Mutating a nanobody against a Streptomyces DUF5753 protein

Target, a DUF5753 domain-containing protein from Streptomyces: MAAENGAGTPGSVIREWQSVLAEPSGVIDPALARAAHANPRLSSLFPLISHGSLQFSRCTRPPWSRDVPSLFRRHDGRFSVIRLLETGESGHRYVGVADTAPEAVALLSAALPEDWGPAIEGAADEL

Starting nanobody and first template, numbered sequentially along the chain: EVQLQASGGGFVQPGGSLRLSCAASGYTSDVLLIGWFRQAPGKEREFVSAILLIDPGITYYADSVKGRFTISRDNSKNTVYLQMNSLRAEDTATYYCAPSKRLPGSDRPEAYGYWGQGTQVTVSS

Predicted complex (target, then binder):
Amino acid sequence: MAAENGAGTPGSVIREWQSVLAEPSGVIDPALARAAHANPRLSSLFPLISHGSLQFSRCTRPPWSRDVPSLFRRHDGRFSVIRLLETGESGHRYVGVADTAPEAVALLSAALPEDWGPAIEGAADEL
Amino acid sequence: EVQLQASGGGFVQPGGSLRLSCAASGYTSDVLLIGWFRQAPGKEREFVSAILLIDPGITYYADSVKGRFTISRDNSKNTVYLQMNSLRAEDTATYYCAPSKRLPGSDRPEAYGYWGQGTQVTVSS
């Protein structure tokens, strides 16, 4: 069943997570990918890898939603959680730093609005 | 109008070191990255390194410079540095720094905004 981690999770999200989890360790930290996938809220969002960061979209095709914080592995081995806001005077917003991937995922999950559900098939303007 | 000024270039022997500086009068709040690029005569401008302004622990490097170059930021001086160690003849180029407002494609010159003057690095015996 394609929607095991919550009602309405598209099959394309599930397939994209399979691809992310299969990436070599040099592309994405496997502990980060596994921790994010284990989280029910994040596993229902469309994952994107960009320059070693793990980003998320509430839709499955570009233009992506850019309203979910991103996960970064730091040079020192810790993890940063950052909102990459596109406009406004803040431009971006620091959520926090954690020593482990599960802790960083928990910070991200706690920062998400409670009324956000699984990603939808489509682009950001259909949300 | 953010203009970035690269400085610190010069002549150095192979195996030597140089530190480049990229100074700005100020960044708008939507600048995400400062990147370094280089251009040798007759070649296209190529990515060298970038640093995330909000979190300088997050850095990017071209494969050709990994382990030899280090990018860093001095928050108090609004300056980004590129420490270049173990320099080789193929590192000879004009080095430029520029701001970017986006992460995807940040290894491409098109992701970066206004380009200032470069600084020449020459590695020669």

All structures and effects here are computational: a prediction, not an assay, decides each outcome.

Step 1 mutates the binder's I to L at position 58 (CDR2) and L to F at position 103 (CDR3). Both original residues lie against target F72. What's the predicted effect on binding?

Result: Strongly negative. No reliable complex is predicted, and the template stays. Both mutations keep hydrophobic side chains, and the contacts don't explain the loss.

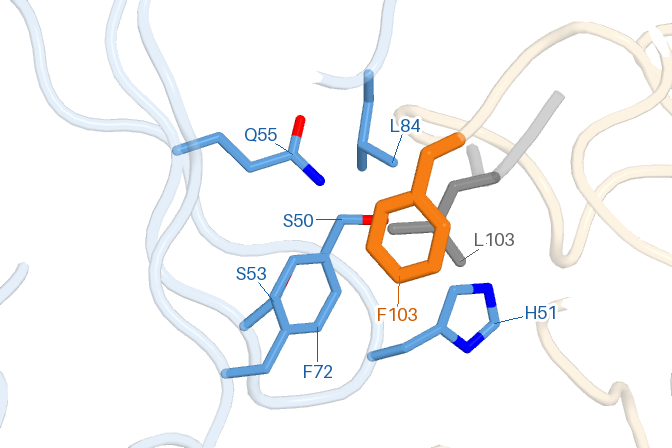
L to F at position 103 near target H51, F72 and L84, with the old side chain gray, the new orange and target residues blue. In every panel, a dashed line is a polar contact in that particular model; the text goes by what most predictions agree on, which may be fewer bonds.

Step 2 changes S to M at position 29 (CDR1) and D to N at position 55 (CDR2). S29 grazes target residues 89 to 92; D55 forms a salt bridge with target R74 and hydrogen bonds with S80 and Y94. Is predicted affinity left intact?

Result: No, it drops sharply, with no dependable placement on the target. Asparagine lacks the charge for a salt bridge, a plausible cause, though methionine may contribute.

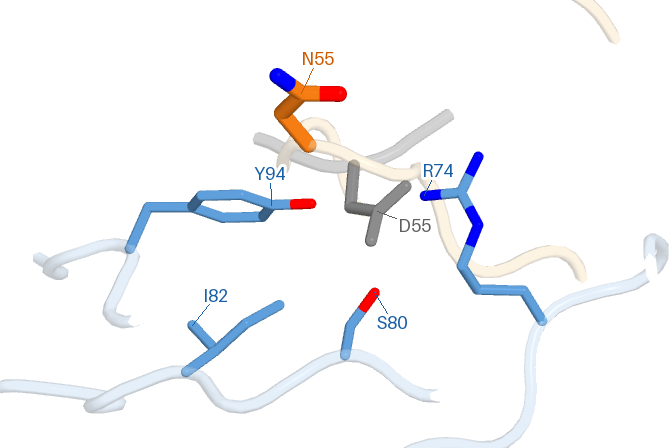
D to N at position 55, overlaid on the template's pose, with target R74, S80 and Y94.

Step 3 changes I to L at position 54, G to R at position 57 and S to R at position 106. I54 nestles among target I82, H92, R93 and Y94, G57 hydrogen bonds backbone to backbone with target H75, and S106 hydrogen bonds to target H51. Is predicted binding worse or better?

Result: Far worse, with no credible complex. Arginine at 57 could repel target R74, but the mutations cannot be judged separately.

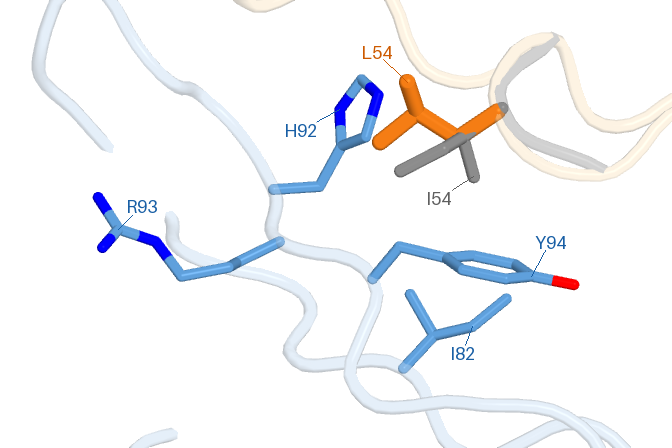
I to L at position 54, overlaid on the template's pose, with target I82, R93 and Y94.

Step 4 changes G to Q at position 57 and P to A at position 104. G57 offers its backbone bond to target H75, while P104 skims target S50 and H51. What does this do to the modelled strength of the complex?

Result: Strengthens it, and this becomes the template. Q57 keeps the backbone bond, leans on target R74 and D76, and hydrogen bonds to the D76 backbone. A104 only brushes target S50. Glutamine's reach probably helps, though its effect is not isolated.

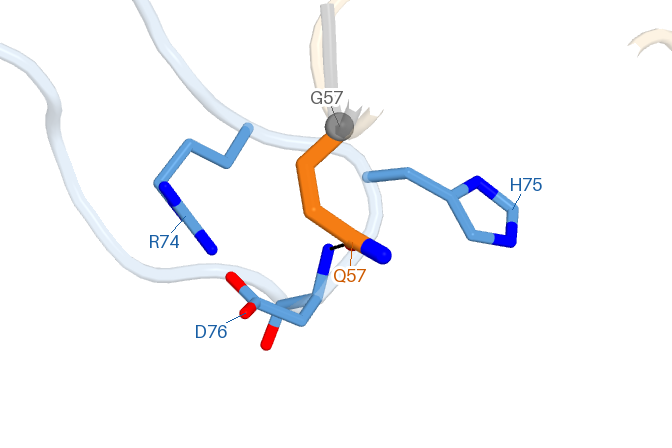
G to Q at position 57, with target R74, H75 and D76.

Step 5 changes L to F at position 103 and D to G at position 107. L103 now touches target S50, H51, F72 and L84, and D107 rests on target H51. What is the predicted consequence for binding?

Result: None, so the template stays. F103 touches the same residues, G107 loses steady contact, and binder I58 gains target R74. Either both mutations matter little or their effects cancel.

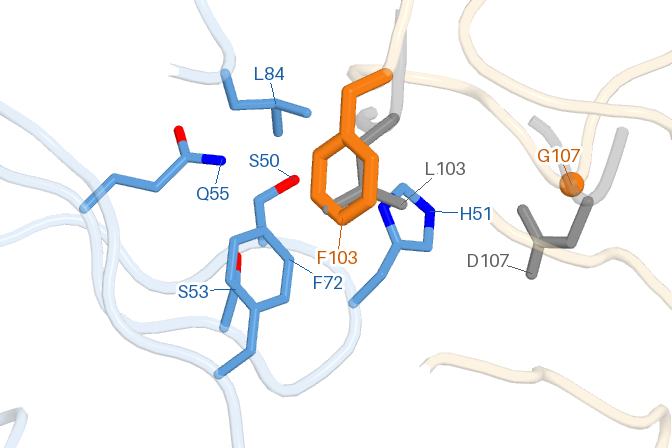
L to F at position 103 and D to G at position 107, with target H51, F72 and L84.

Step 6 changes Q to H at position 57 and I to N at position 58. Q57 engages target R74, H75 and D76; I58 sits against target F72. Would the variant be expected to bind any differently from the template?

Result: Yes, much more weakly, with no trustworthy pose predicted. Polar asparagine is probably a poor partner for the F72 ring, and histidine may not reproduce glutamine's contacts.

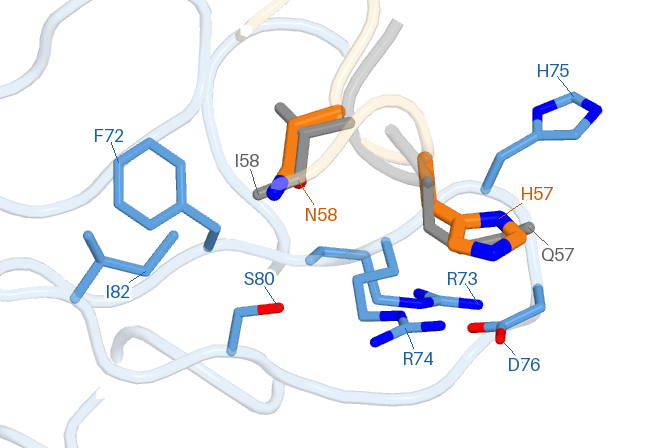
Q to H at position 57 and I to N at position 58, with target F72, R74 and D76.

Step 7 changes I to L at position 54 and D to S at position 107. I54 contacts target I82 and Y94, and D107 contacts target H51. What's the predicted effect on binding?

Result: Neutral, and neither mutation is kept. L54 contacts target R93 instead, and S107 has no lasting partner. Together with step 5, this suggests that D107 is dispensable.

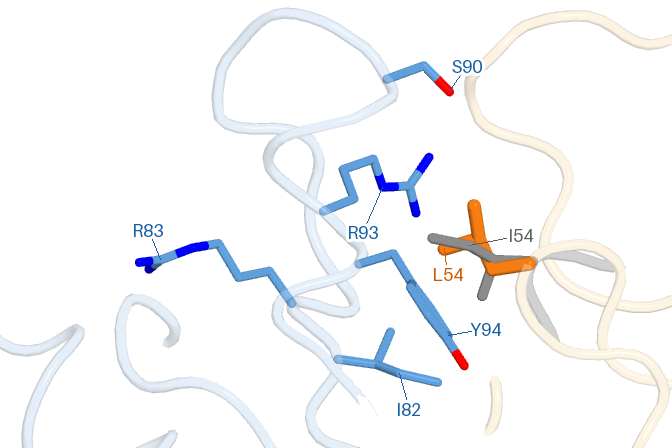
I to L at position 54, with target I82, R93 and Y94.

Step 8 changes S to A at position 29 and L to R at position 32, both in CDR1. S29 lightly touches target R93, and L32 lies against target L84. Does predicted affinity stay intact?

Result: No, it drops. A29 makes no steady contact. R32 hydrogen bonds to target H92 and the L85 backbone but leaves L84, while binder L103 loses target H51. The new polar bonds seemingly fail to repay the lost packing.

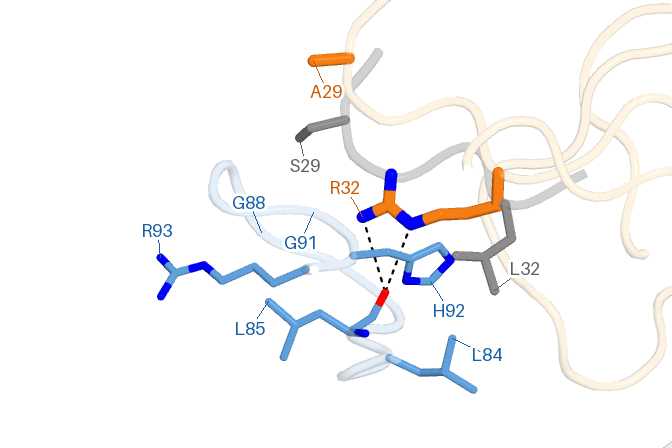
L to R at position 32 and S to A at position 29, with target L84, L85 and H92.

Step 9 changes D to N at position 55, Q to V at position 57 and I to T at position 58. These residues hold target R74, the H75–D76 loop and F72, respectively. Is modelled binding worse or better?

Result: Much worse, with no convincing pose. Removing a charge, a long polar side chain and some hydrophobic surface together probably undermines CDR2's hold.

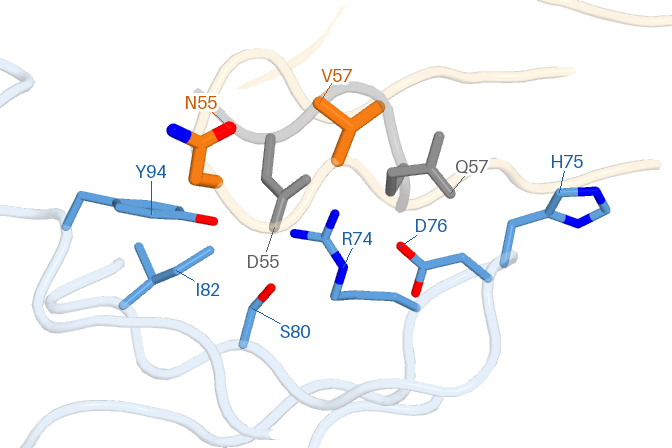
D to N at position 55 and Q to V at position 57, overlaid on the template's pose, with target R74 and D76.

Step 10 changes L to F at position 103 and S to I at position 106. L103 meets target S50, H51, F72 and L84, while S106 now only grazes H51. What happens to the predicted strength of the complex?

Result: It rises, and both mutations enter the template. F103 keeps those partners, and I106 settles against target H51, which binder D107 no longer contacts. Since F103 brought no net gain in step 5, isoleucine covering the histidine ring is a likely contributor, though it is never tried alone.

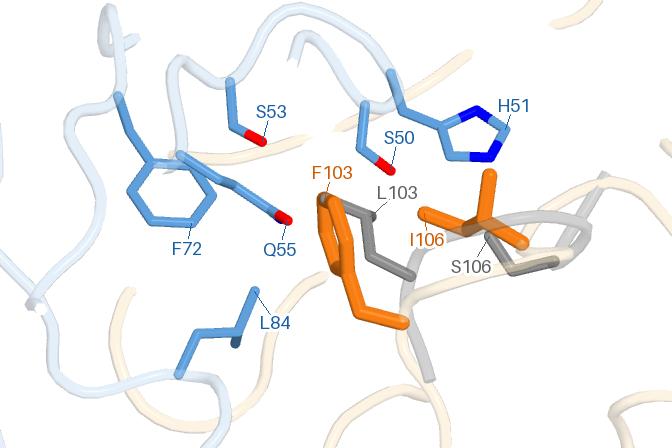
L to F at position 103 and S to I at position 106, with target H51, F72 and L84.

Step 11 changes D to N at position 55 and Q to N at position 57. D55 bonds with target R74, S80 and Y94, and Q57 reaches target D76. How would you describe the predicted consequence for binding?

Result: Steep decline, with no reliable complex. N55 is shared with steps 2 and 9, which points toward the missing charge, although the shorter amide at 57 could also hurt.

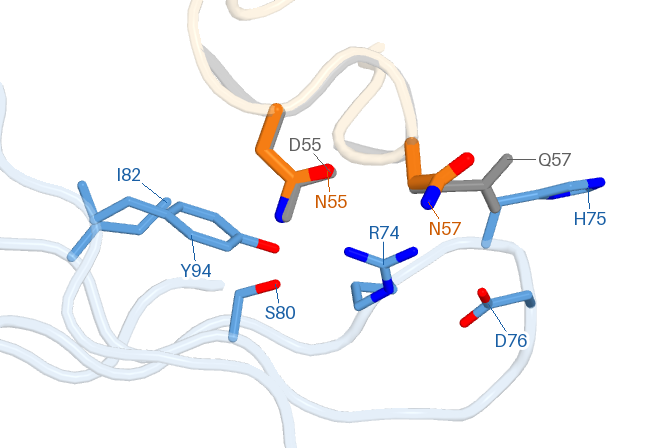
D to N at position 55 and Q to N at position 57, overlaid on the template's pose, with target R74, S80 and D76.

Step 12 changes L to F at position 32, D to G at position 55 and G to F at position 105. L32 touches target L84, D55 pairs with target R74, and G105 skims target H51. Is the variant predicted to bind any differently from the template?

Result: Yes, far more weakly; the prediction finds no dependable pose. Glycine removes all of aspartate's side-chain bonds, which may be enough, but either new ring could add crowding.

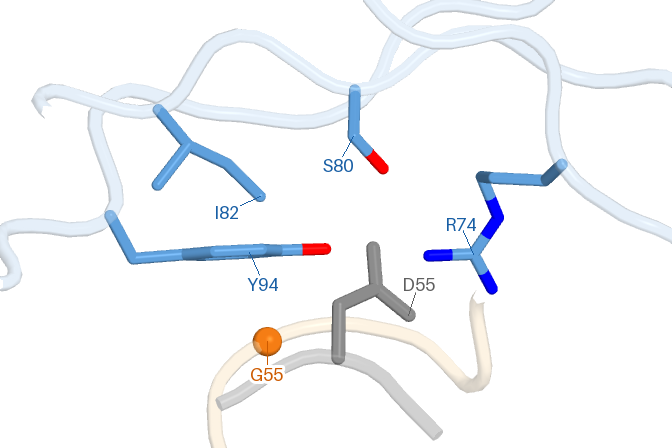
D to G at position 55, overlaid on the template's pose, with target R74, S80 and Y94.

Step 13 changes Q to M at position 57, I to P at position 58 and G to D at position 105. The original residues touch target R74 through D76, F72 and, faintly, H51, respectively. What's the predicted effect on binding?

Result: Strongly negative, without a credible pose. Proline may distort the backbone beside the bond to target H75, though any of these mutations could be responsible.

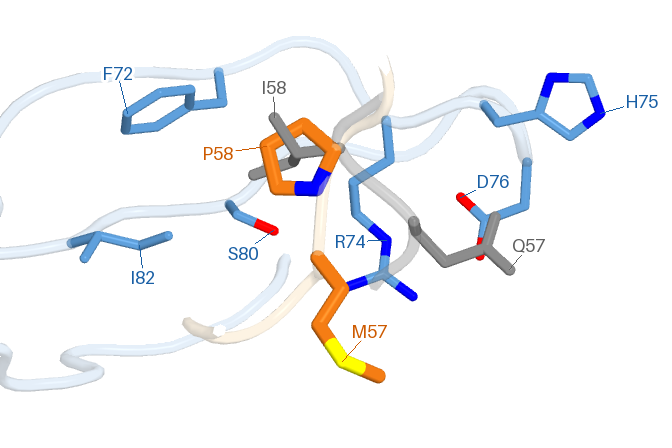
Q to M at position 57 and I to P at position 58, overlaid on the template's pose, with target F72 and H75.

Step 14 changes S to F at position 29, D to E at position 55 and I to W at position 58. S29 now rests on target E89, D55 pairs with target R74, and I58 meets target F72. Is predicted affinity preserved?

Result: No, it falls steeply, and the pose becomes uncertain. Glutamate keeps the charge but may overreach, and the bulky aromatics may not fit.

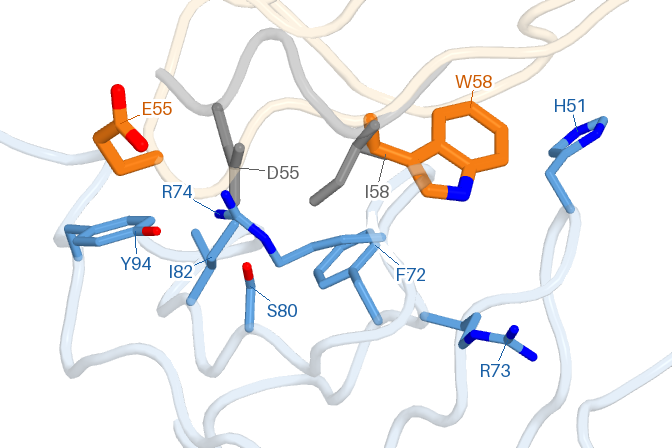
D to E at position 55 and I to W at position 58, overlaid on the template's pose, with target F72 and R74.

Step 15 changes S to T at position 29 and G to F at position 105. S29 contacts target E89, and G105 brushes target H51. Is predicted binding worse or better?

Result: Neither; it is about the same, and the template stays. T29 keeps target E89, the F105 backbone hydrogen bonds to target H51, and binder L52 gains target L84. F105 appears tolerated, shifting suspicion in step 12 toward the other mutations.

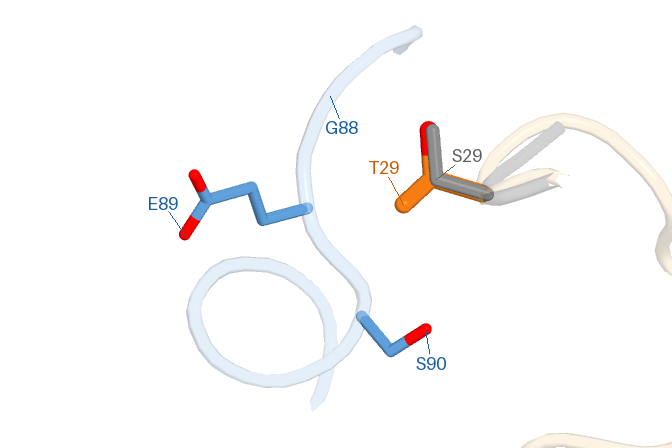
S to T at position 29, with target G88, E89 and S90.

Step 16 changes I to V at position 54, I to L at position 58 and R to D at position 102. I54 touches target I82, R93 and Y94, I58 touches target F72, and R102 has no steady partner. What does this do to the complex's modelled strength?

Result: Strengthens it, giving a new template. V54 keeps target I82 and Y94, L58 spans target F72 and R74, and D102 makes no steady contact. Binder D55 loses its hydrogen bond to target Y94, and binder Y60 loses target H51. A better CDR2 fit may explain the gain, but no mutation is isolated. L58 and F103 now coexist, so step 1's outcome seems to depend on the surrounding sequence.

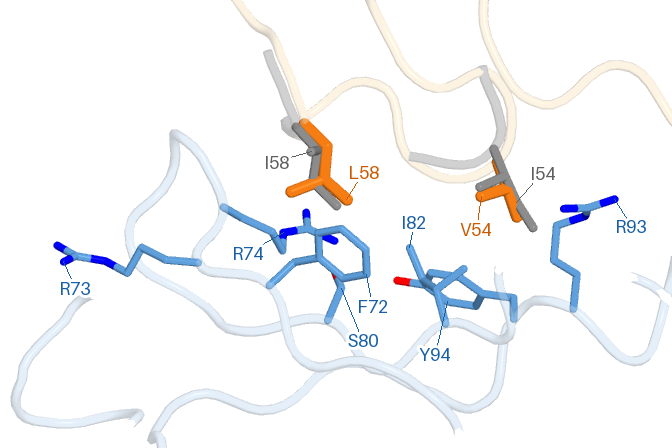
I to V at position 54 and I to L at position 58, with target F72, R74, I82 and Y94.

Step 17 changes L to F at position 32 and I to W at position 106. L32 lies against target L84 and R93, and I106 against target H51. What is the predicted consequence for binding?

Result: Sharp decline, with no trustworthy complex, so the template stays. The larger rings may crowd their sites; F32 also featured in step 12, but is never tried alone.

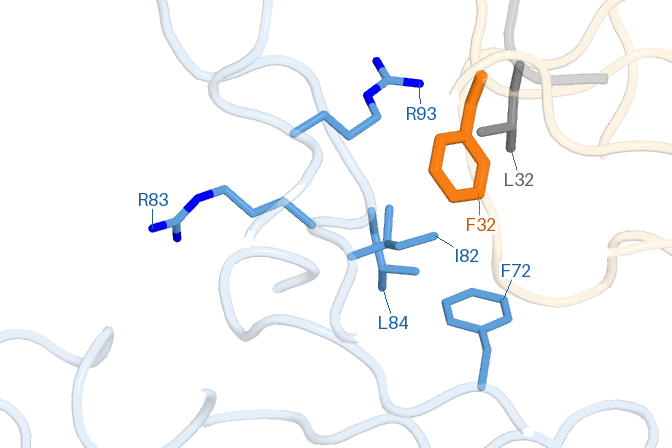
L to F at position 32, with target I82, L84 and R93.

The best design, from step 16, carries V54, Q57, L58, D102, F103, A104 and I106. Its interface is confidently modelled, and it is predicted to bind far better than the start.

Its sequence: EVQLQASGGGFVQPGGSLRLSCAASGYTSDVLLIGWFRQAPGKEREFVSAILLVDPQLTYYADSVKGRFTISRDNSKNTVYLQMNSLRAEDTATYYCAPSKDFAGIDRPEAYGYWGQGTQVTVSS

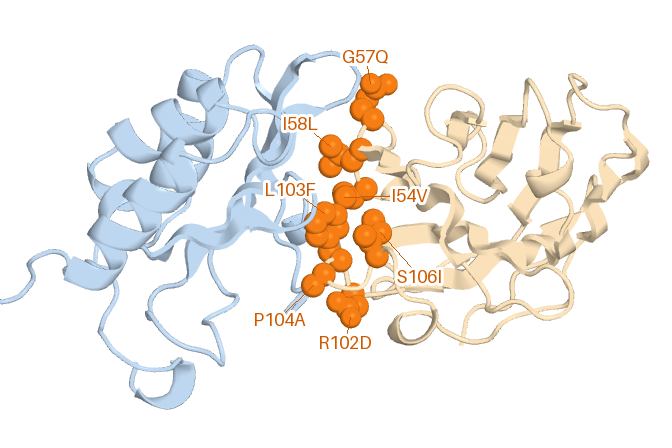
The whole final complex, target pale blue and binder pale orange, with side chains that differ from the start as orange spheres.

The predictions favor a binder that covers the target's strands with hydrophobic side chains around a charged anchor. That anchor is binder D55, paired with target R74 and hydrogen bonded to S80. In CDR2 they also favor a modest aliphatic residue at 54 against target I82 and Y94, glutamine at 57 against R74 and D76, and leucine or isoleucine at 58 against F72. In CDR3, binder F103 spans target S50, H51, S53, F72 and L84, while I106 and the A104 backbone engage H51. In CDR1, they favor leucine at 32 against target L84 and R93. Binder positions 29, 105 and 107 appear to tolerate some change.

The predictions disfavor replacing D55 or Q57, putting polar residues, proline or tryptophan at 58, and placing arginine or a large ring at 32 or 106. Because these mutations always came with others, each warning is an inference.